# Fitting a nanobody to a helical patch and an open loop on mL49

The site on large ribosomal subunit protein mL49 from Tuber poses a mixed chemical problem. Its helices expose greasy side chains among polar and acidic ones, while an adjoining proline-containing loop offers both hydrocarbon and bare backbone. A binder has to cover the nonpolar surface without stranding the polar groups it buries.

Target sequence: MLPTTNCYIVQRKIEPLPYFVHRTENNNFPVYQEYKAGGNKLQTRIRRVEGNLQFLRDQIESALRMEKGQVKISSLAGHVIVKGRRRDEIVRFLSDLGF

Starting nanobody: QVQLQESGGGLVQAGGSLRLSCAASGNTSNILLMGWYRQAPGKEREFVAGIYYFGFPEYADSVKGRFTISRDNAKNTVYLQMNSLKPEDTAVYYCAVVKVARGRRRYYYDYWGQGTQVTVSS

Structure prediction before any mutation:
Amino acid sequence: MLPTTNCYIVQRKIEPLPYFVHRTENNNFPVYQEYKAGGNKLQTRIRRVEGNLQFLRDQIESALRMEKGQVKISSLAGHVIVKGRRRDEIVRFLSDLGF
Amino acid sequence: QVQLQESGGGLVQAGGSLRLSCAASGNTSNILLMGWYRQAPGKEREFVAGIYYFGFPEYADSVKGRFTISRDNAKNTVYLQMNSLKPEDTAVYYCAVVKVARGRRRYYYDYWGQGTQVTVSS
């Protein structure tokens, strides 16, 4: 086969993503706007995350231009928690990544 | 269907700098990643640096702190600023682009440039 077009992973360091976000049964992104502690702490939760959650956290901090500490992870639950009302931005981010 | 044009390679003395460029043309929609690999004679091709469309960079440990990757989305062009070059950096540098598409599932397509020679003399 001539090496003109390839659909395979070239190198592990540039592989697309070391994590996966699984859509819900209804083919929706698992991204939920939440109110914590009496409604005065807004956050956005990404569920169904498998793999390297730290990588996703770092990407979101960069993409949404957030300060360190404004995106947290729950490794046991497979969740990434983003400060503020960010659902639309996060859904677009995940969609642009091809999830 | 993506064409990649690399430039900026050449001969430089140790401690010097070079700036590589790679312009993507053709069907440039849905580019997820742009980046650089390198291959020295007798060695396997290795990752150097990559950058996501939203500006998130990744570097190989061997170049971190010396190389800087950046991109110009309007020109579909990625740049690799190489500072403090060492003879060990001598290699053919290849531009690589990853596109993402969705059909029944998520698909990733890799596109490669023809490479540009970087030679660092001691």

All structures and binding outcomes here are computed, and none has been checked by experiment. Numbering runs sequentially along each chain, with no antibody scheme, and residues belong to the binder unless assigned to the target. Each candidate is made from the best design so far, the template.

## 1. F56L/V98D/Y108H

In CDR2, F56 lies against target F55, D58, Q59 and S62. In CDR3, Y108 rests on target P16, and V98 has no consistent partner. Swapping in these mutations is predicted to leave a much weaker binder. No reliable pose emerges; losing ring surface while adding charge at a possibly sheltered position may explain it.

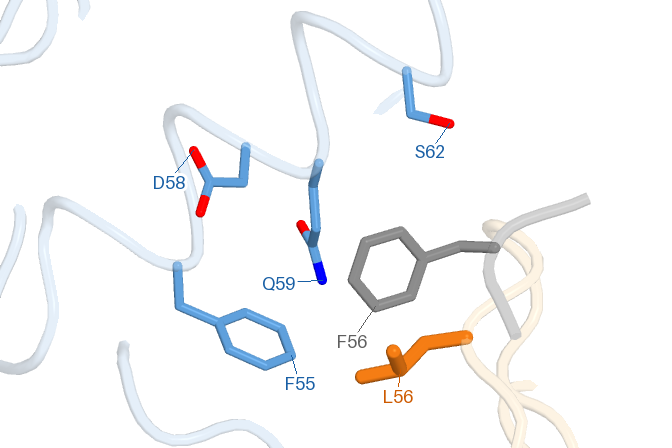
F56L beside target F55, D58, Q59 and S62, with the old side chain gray, the new one orange and target residues blue. Throughout, dashed lines are the polar contacts of just the one model drawn; the text counts only contacts that most of the models share.

## 2. R102Y/R106H/Y108M/D110N

R102 hydrogen-bonds to the backbone of target F99, near the like charge of target R23. R106 covers target F20, G98 and F99, while Y108 and D110 meet target P16 and V10, respectively. The computed verdict on binding is much worsened. The nanobody cannot be placed with confidence, so any relief of repulsion seems outweighed by disruption of CDR3.

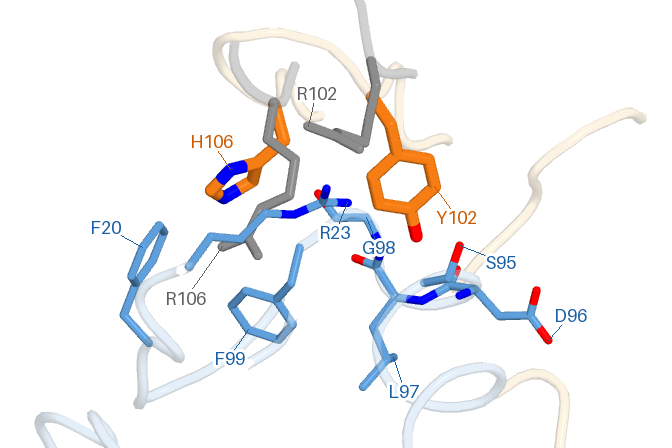
R102Y/R106H laid onto the template's pose, near target F20, R23, G98 and F99.

## 3. G35W/Y52M

G35 makes no lasting contact, but Y52 hydrogen-bonds to the backbone of target P16 and leans on target L17 and F55. The modelled interface is plausibly far less stable afterward. Its geometry is uncertain. Methionine lacks the tyrosine hydroxyl, and tryptophan may not fit where glycine stood.

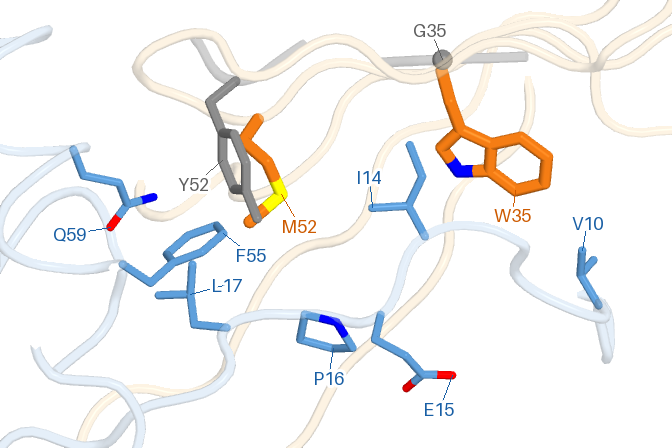
G35W/Y52M with target I14, P16, L17 and F55.

## 4. F56H/R102S/Y108F

F56 covers the helix around target F55, R102 holds target F99, and Y108 touches target P16. The thing to know is that this set greatly weakens the predicted interaction. No dependable docking remains. Histidine may be too polar for the helix, though the mutations cannot be separated.

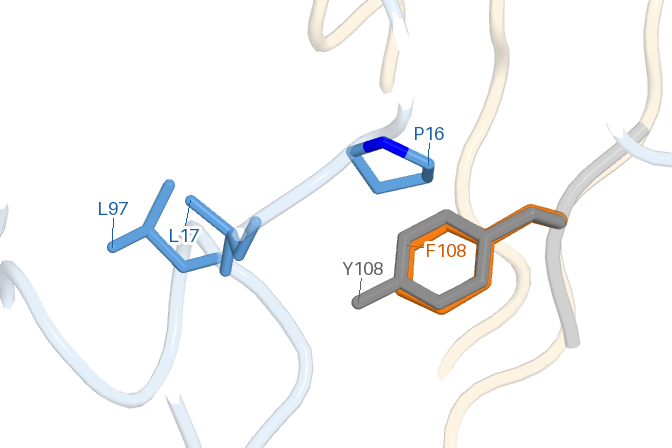
Y108F superposed on the template's pose, beside target P16, L17 and L97.

## 5. L33T/Y108G/Y109R

L33 in CDR1 contacts target I14, while Y108 and Y109 meet target P16 and C7. These swaps are expected to leave a far poorer binder. The model settles on no clear arrangement, perhaps because nonpolar surface is lost and glycine loosens CDR3.

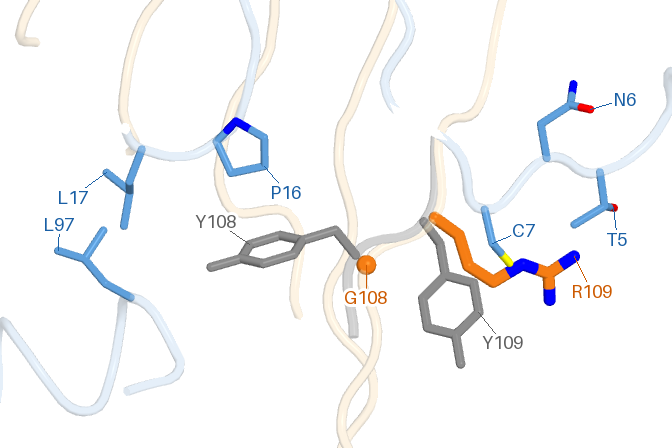
Y108G/Y109R laid onto the template's pose, with target C7, P16 and L97.

## 6. L33W/R106A

L33 sits on target I14, and R106 stretches over target F20, G98 and F99. Predicted binding comes out sharply worse. Without a trustworthy pose, I can only infer that tryptophan crowds the loop or that alanine lacks arginine's reach.

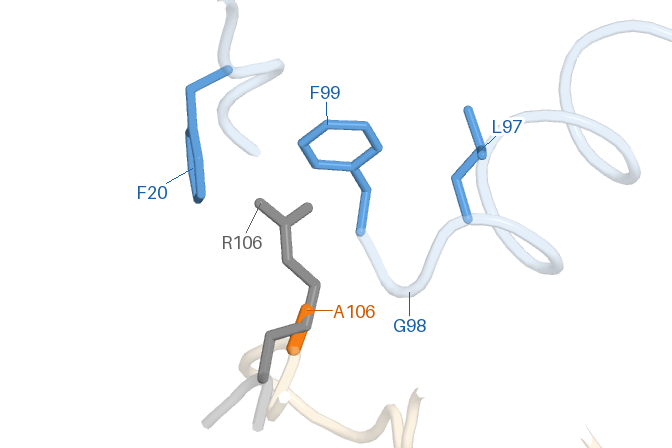
R106A overlaid on the template's pose, near target F20, G98 and F99.

## 7. L33E/D110Y

L33 touches target I14, and D110 touches target V10. The computed interface is plausibly less stable after this pair. The new contacts are unresolved, but glutamate would be an awkward partner for isoleucine.

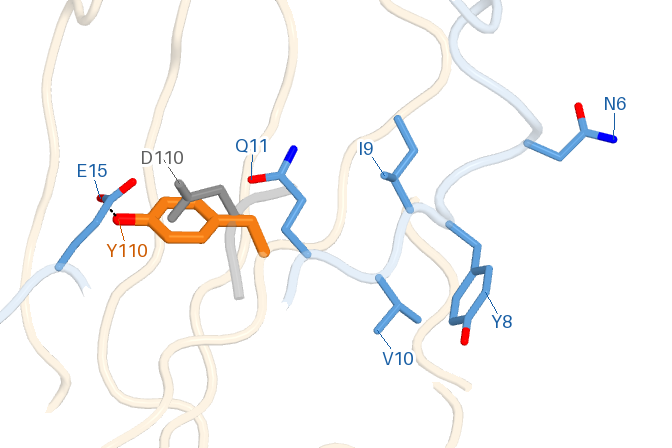
D110Y among target Y8, I9, V10 and Q11.

## 8. L33S/Y108I

L33 and Y108 cover target I14 and P16, respectively. The main point is that the pair severely weakens the modelled interaction. No convincing pose forms, possibly because the smaller side chains leave these nonpolar loop residues poorly covered.

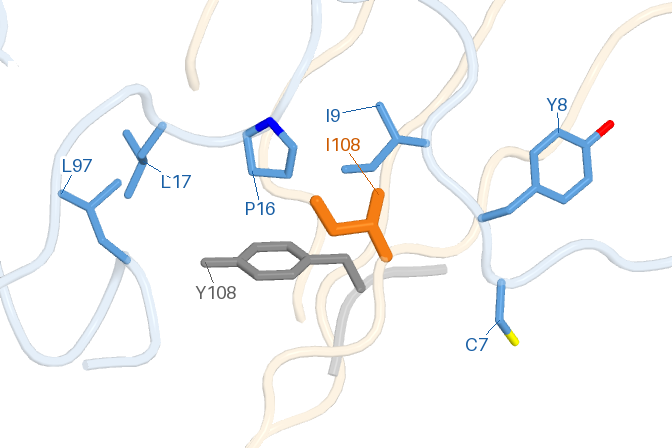
Y108I placed on the template's pose, with target P16, L17 and L97.

## 9. Y53F/E58Y/D110Y

In CDR2, Y53 meets target D96 and E58 meets target F55; D110 lies against target V10. Swapping in all three is predicted to give a much stronger binder, which becomes the template.

The nanobody shifts. F53 reaches target D96 and L97, Y58 stays on target F55, and Y110 hydrogen-bonds to the backbone of target I14. A ring probably suits that target phenylalanine better than a carboxylate does, although no single mutation can claim the gain.

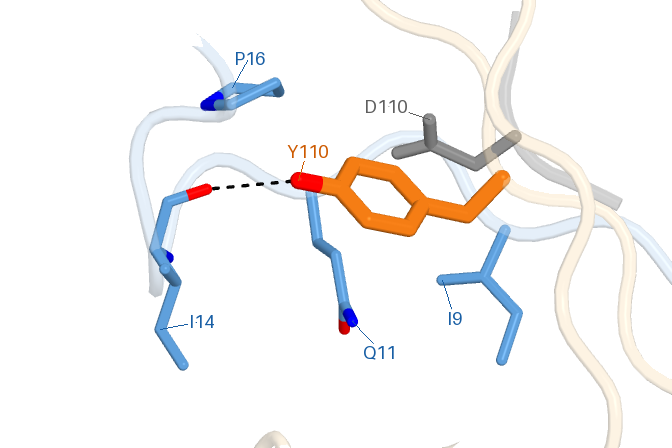
D110Y near target I9, Q11, I14 and P16, with the old binder laid onto the new pose.

## 10. L32F/F53N/F54L/Y111V

L32 bridges target L17 and L97, F53 contacts target D96 and L97, and F54 nestles among target Q59, A63 and F93. Y111 touches target N6. The verdict on predicted binding is much worsened. The complex has no well-defined geometry, and removing adjacent CDR2 rings plausibly undermines the hold on the helices.

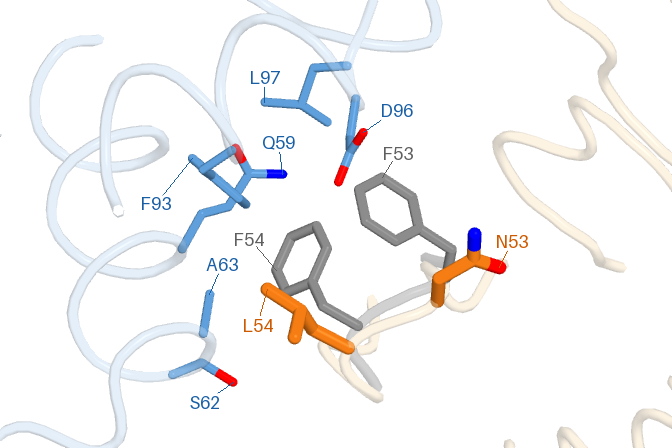
F53N/F54L laid onto the template's pose, against target Q59, A63, F93, D96 and L97.

## 11. P57I/Y110D

P57 in CDR2 has no regular target partner, and Y110 bonds to the backbone of target I14. The modelled interface is plausibly more stable afterward, and both mutations are carried forward.

In a shifted pose, the restored aspartate keeps that hydrogen bond and contacts target K13 and I14. L32 and L33 gain target P16, and framework R45 reaches target Q11. I57 stays off the target, so any contribution is presumably indirect, perhaps through freeing the backbone from proline's constraint.

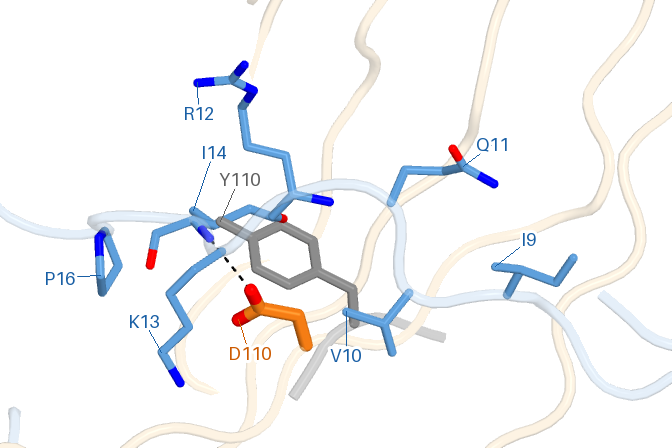
Y110D beside target Q11, K13, I14 and P16.

## 12. Y58V/V98A/Y109E/D110Y

Y58 rests on target F55, V98 now covers target I14 and P16, and Y109 grazes target K13. D110 engages target K13 and I14. The thing to know is that these mutations leave the predicted interaction about the same, so the template stays.

The pose moves, V58 retains target F55, and Y110 covers target I14 and P16. A98 and E109 lack steady partners, and losses elsewhere include framework E44's salt bridge to target R12. The new ring may compensate for the surface given up at position 98.

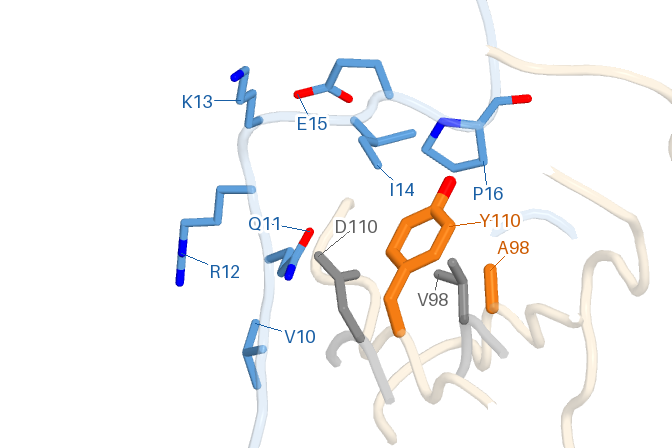
V98A/D110Y along the target loop from V10 to P16.

## 13. T28I/L33K/F53Y/Y107E

L33 lies on target P16, and F53 on target D96 and L97; T28 and Y107 have no persistent contacts. These swaps are expected to leave a stronger binder, and all pass into the template.

K33 still lies against target P16 and adds hydrogen bonds to the backbone of target E15 and P16. Lysine plausibly suits this loop by offering hydrocarbon to the proline and an amine to the carbonyls, though its effect is not isolated. Y53 only brushes target F93, D96 and L97, while I28 and E107 remain unengaged. R45 loses target Q11, and V98 loses target P16.

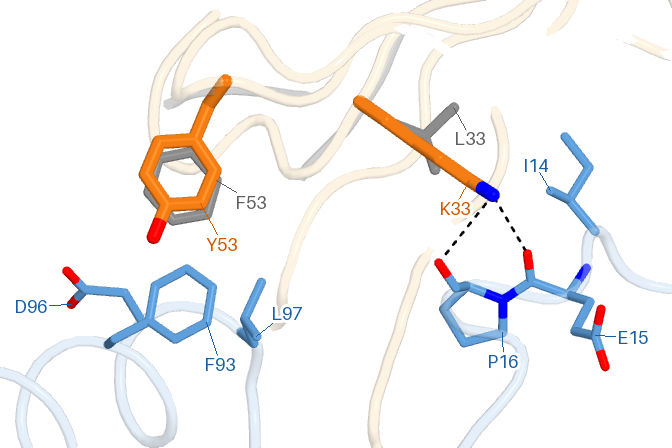
L33K/F53Y with target E15, P16, F93, D96 and L97.

## 14. Y58R/V100L/R105Y

Y58 contacts target F55, and V100 skims target D96, L97 and G98. R105 lies against target F99 and the like-charged target R23, and hydrogen-bonds to target N27. Computed binding is judged far worse. No credible pose results. R105's contacts may be worth their electrostatic cost, or either other mutation may fit badly.

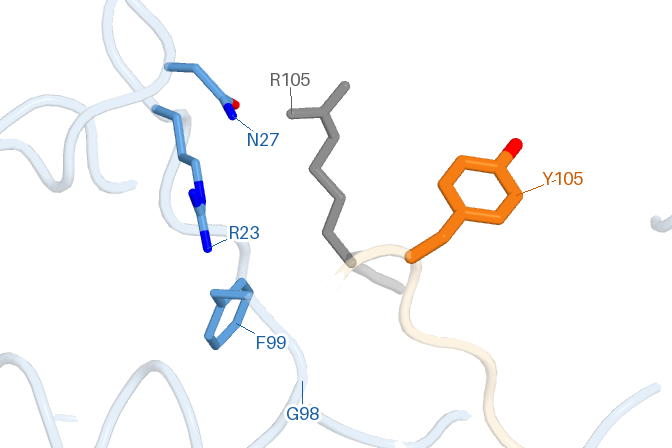
R105Y superposed on the template's pose, near target R23, N27, G98 and F99.

## 15. F54M/F56N/Y108F

F54 sits among target Q59, A63 and F93, with F56 alongside on target F55, D58, Q59 and S62. Y108 touches target P16 and hydrogen-bonds to target K13 and the backbone of target L97. The predicted interface is plausibly much less stable afterward.

The nanobody docks differently, with M54 on target R92 and S95, and N56 on target R92 and D96. F108 bonds to target K13 through its backbone and touches target E15, but has no hydroxyl for target L97. Losing the CDR2 rings and that hydroxyl probably removes anchors for the earlier orientation.

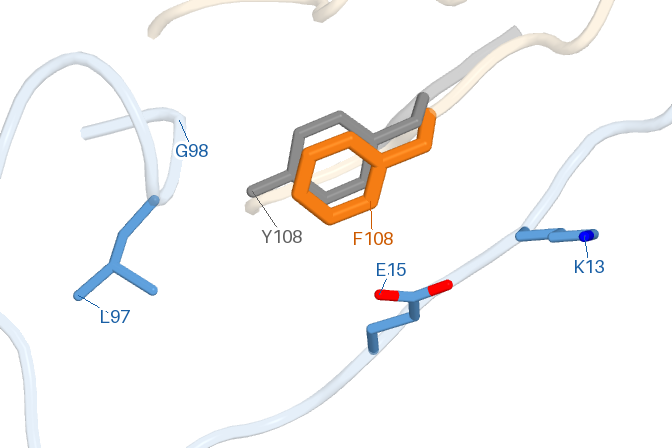
Y108F with target K13, E15, L97 and G98, the old binder laid onto the new pose.

## 16. K33I/Y53F/V98I/D110Y

K33 bonds to the backbone of target E15 and P16, and Y53 lightly meets target F93, D96 and L97. V98 and D110 contact target I14, with D110 also bonding to its backbone. What matters is that this combination greatly weakens the computed interaction.

The pose slides. I33 keeps target P16 without the hydrogen bonds, F53 meets target D96, and Y110 preserves the aspartate's contacts. I98 and framework Y37 and W112 all come off target I14. The missing amine and crowding near that isoleucine are both plausible causes.

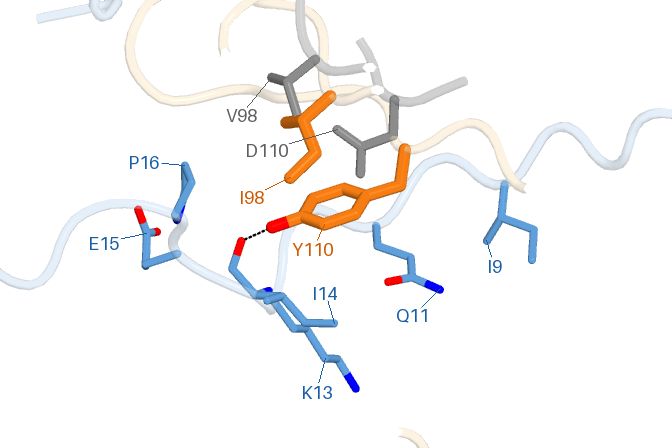
V98I/D110Y around target K13, I14, E15 and P16.

## 17. R106V/D110V

R106 lies across target F20 and F99 and pairs backbone to backbone with target G98. D110 touches target I14 and bonds to its backbone. Swapping in the valines is predicted to leave a much weaker binder.

In the shifted pose, V106 touches target G98 and V110 touches target I14, neither with a hydrogen bond. R102 gains a bond to the backbone of target S95, but V98 loses target I14 and R105 loses target N27. Valine seems too short at position 106, and its side chain cannot hydrogen-bond at 110.

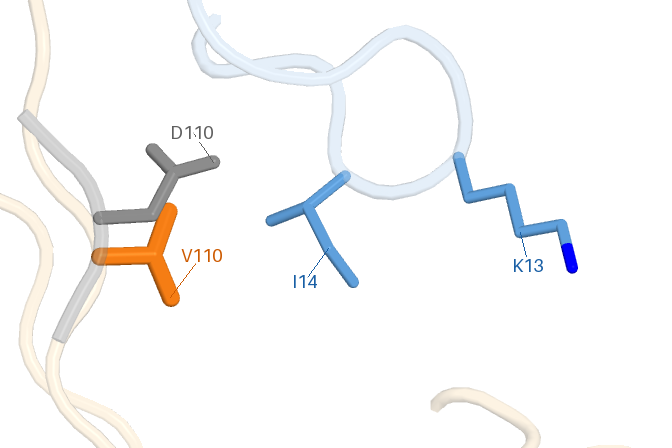
D110V next to target K13 and I14.

## What this target wants

The best design is candidate 13, predicted to bind far better than the start and with a confidently modelled interface. Positions 53 and 110 have reverted, leaving T28I/L33K/P57I/E58Y.

Final sequence: QVQLQESGGGLVQAGGSLRLSCAASGNISNILKMGWYRQAPGKEREFVAGIYYFGFIYYADSVKGRFTISRDNAKNTVYLQMNSLKPEDTAVYYCAVVKVARGRRREYYDYWGQGTQVTVSS

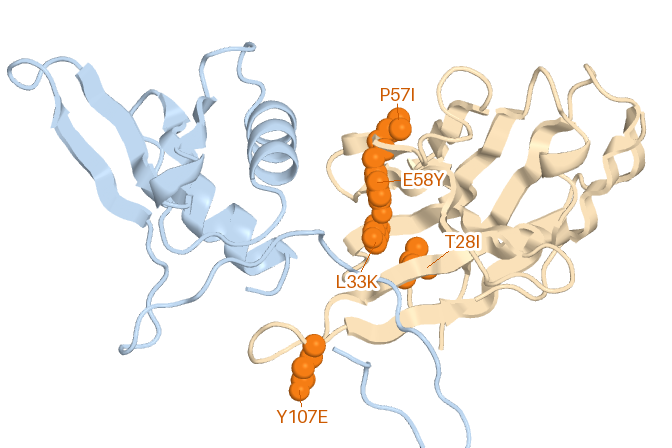
The final complex, with the target pale blue, the binder pale orange and side chains that differ from the start as orange spheres.

On the helices, the predictions favor an aromatic CDR2: F54 against target A63 and F93, and Y52, F56 and Y58 around target F55. Position 58 also accepts valine in one combination, and either phenylalanine or tyrosine can serve at 53.

Along the loop, they favor nonpolar cover combined with hydrogen bonds to the target backbone. Lysine at 33 supplies both around target P16, while Y37, V98, D110 and W112 surround target I14. Aspartate and tyrosine can each hydrogen-bond from position 110, but tyrosine's record depends on the accompanying mutations. Near the target's C terminus, the preference is for long arginines at 105 and 106 and tyrosine at 108.

The predictions argue against removing the rings at 52, 54 or 56, shortening R106, replacing Y108, or putting a small polar, acidic or very bulky residue at 33. Because the mutations always come in groups, these single-position preferences remain inferences.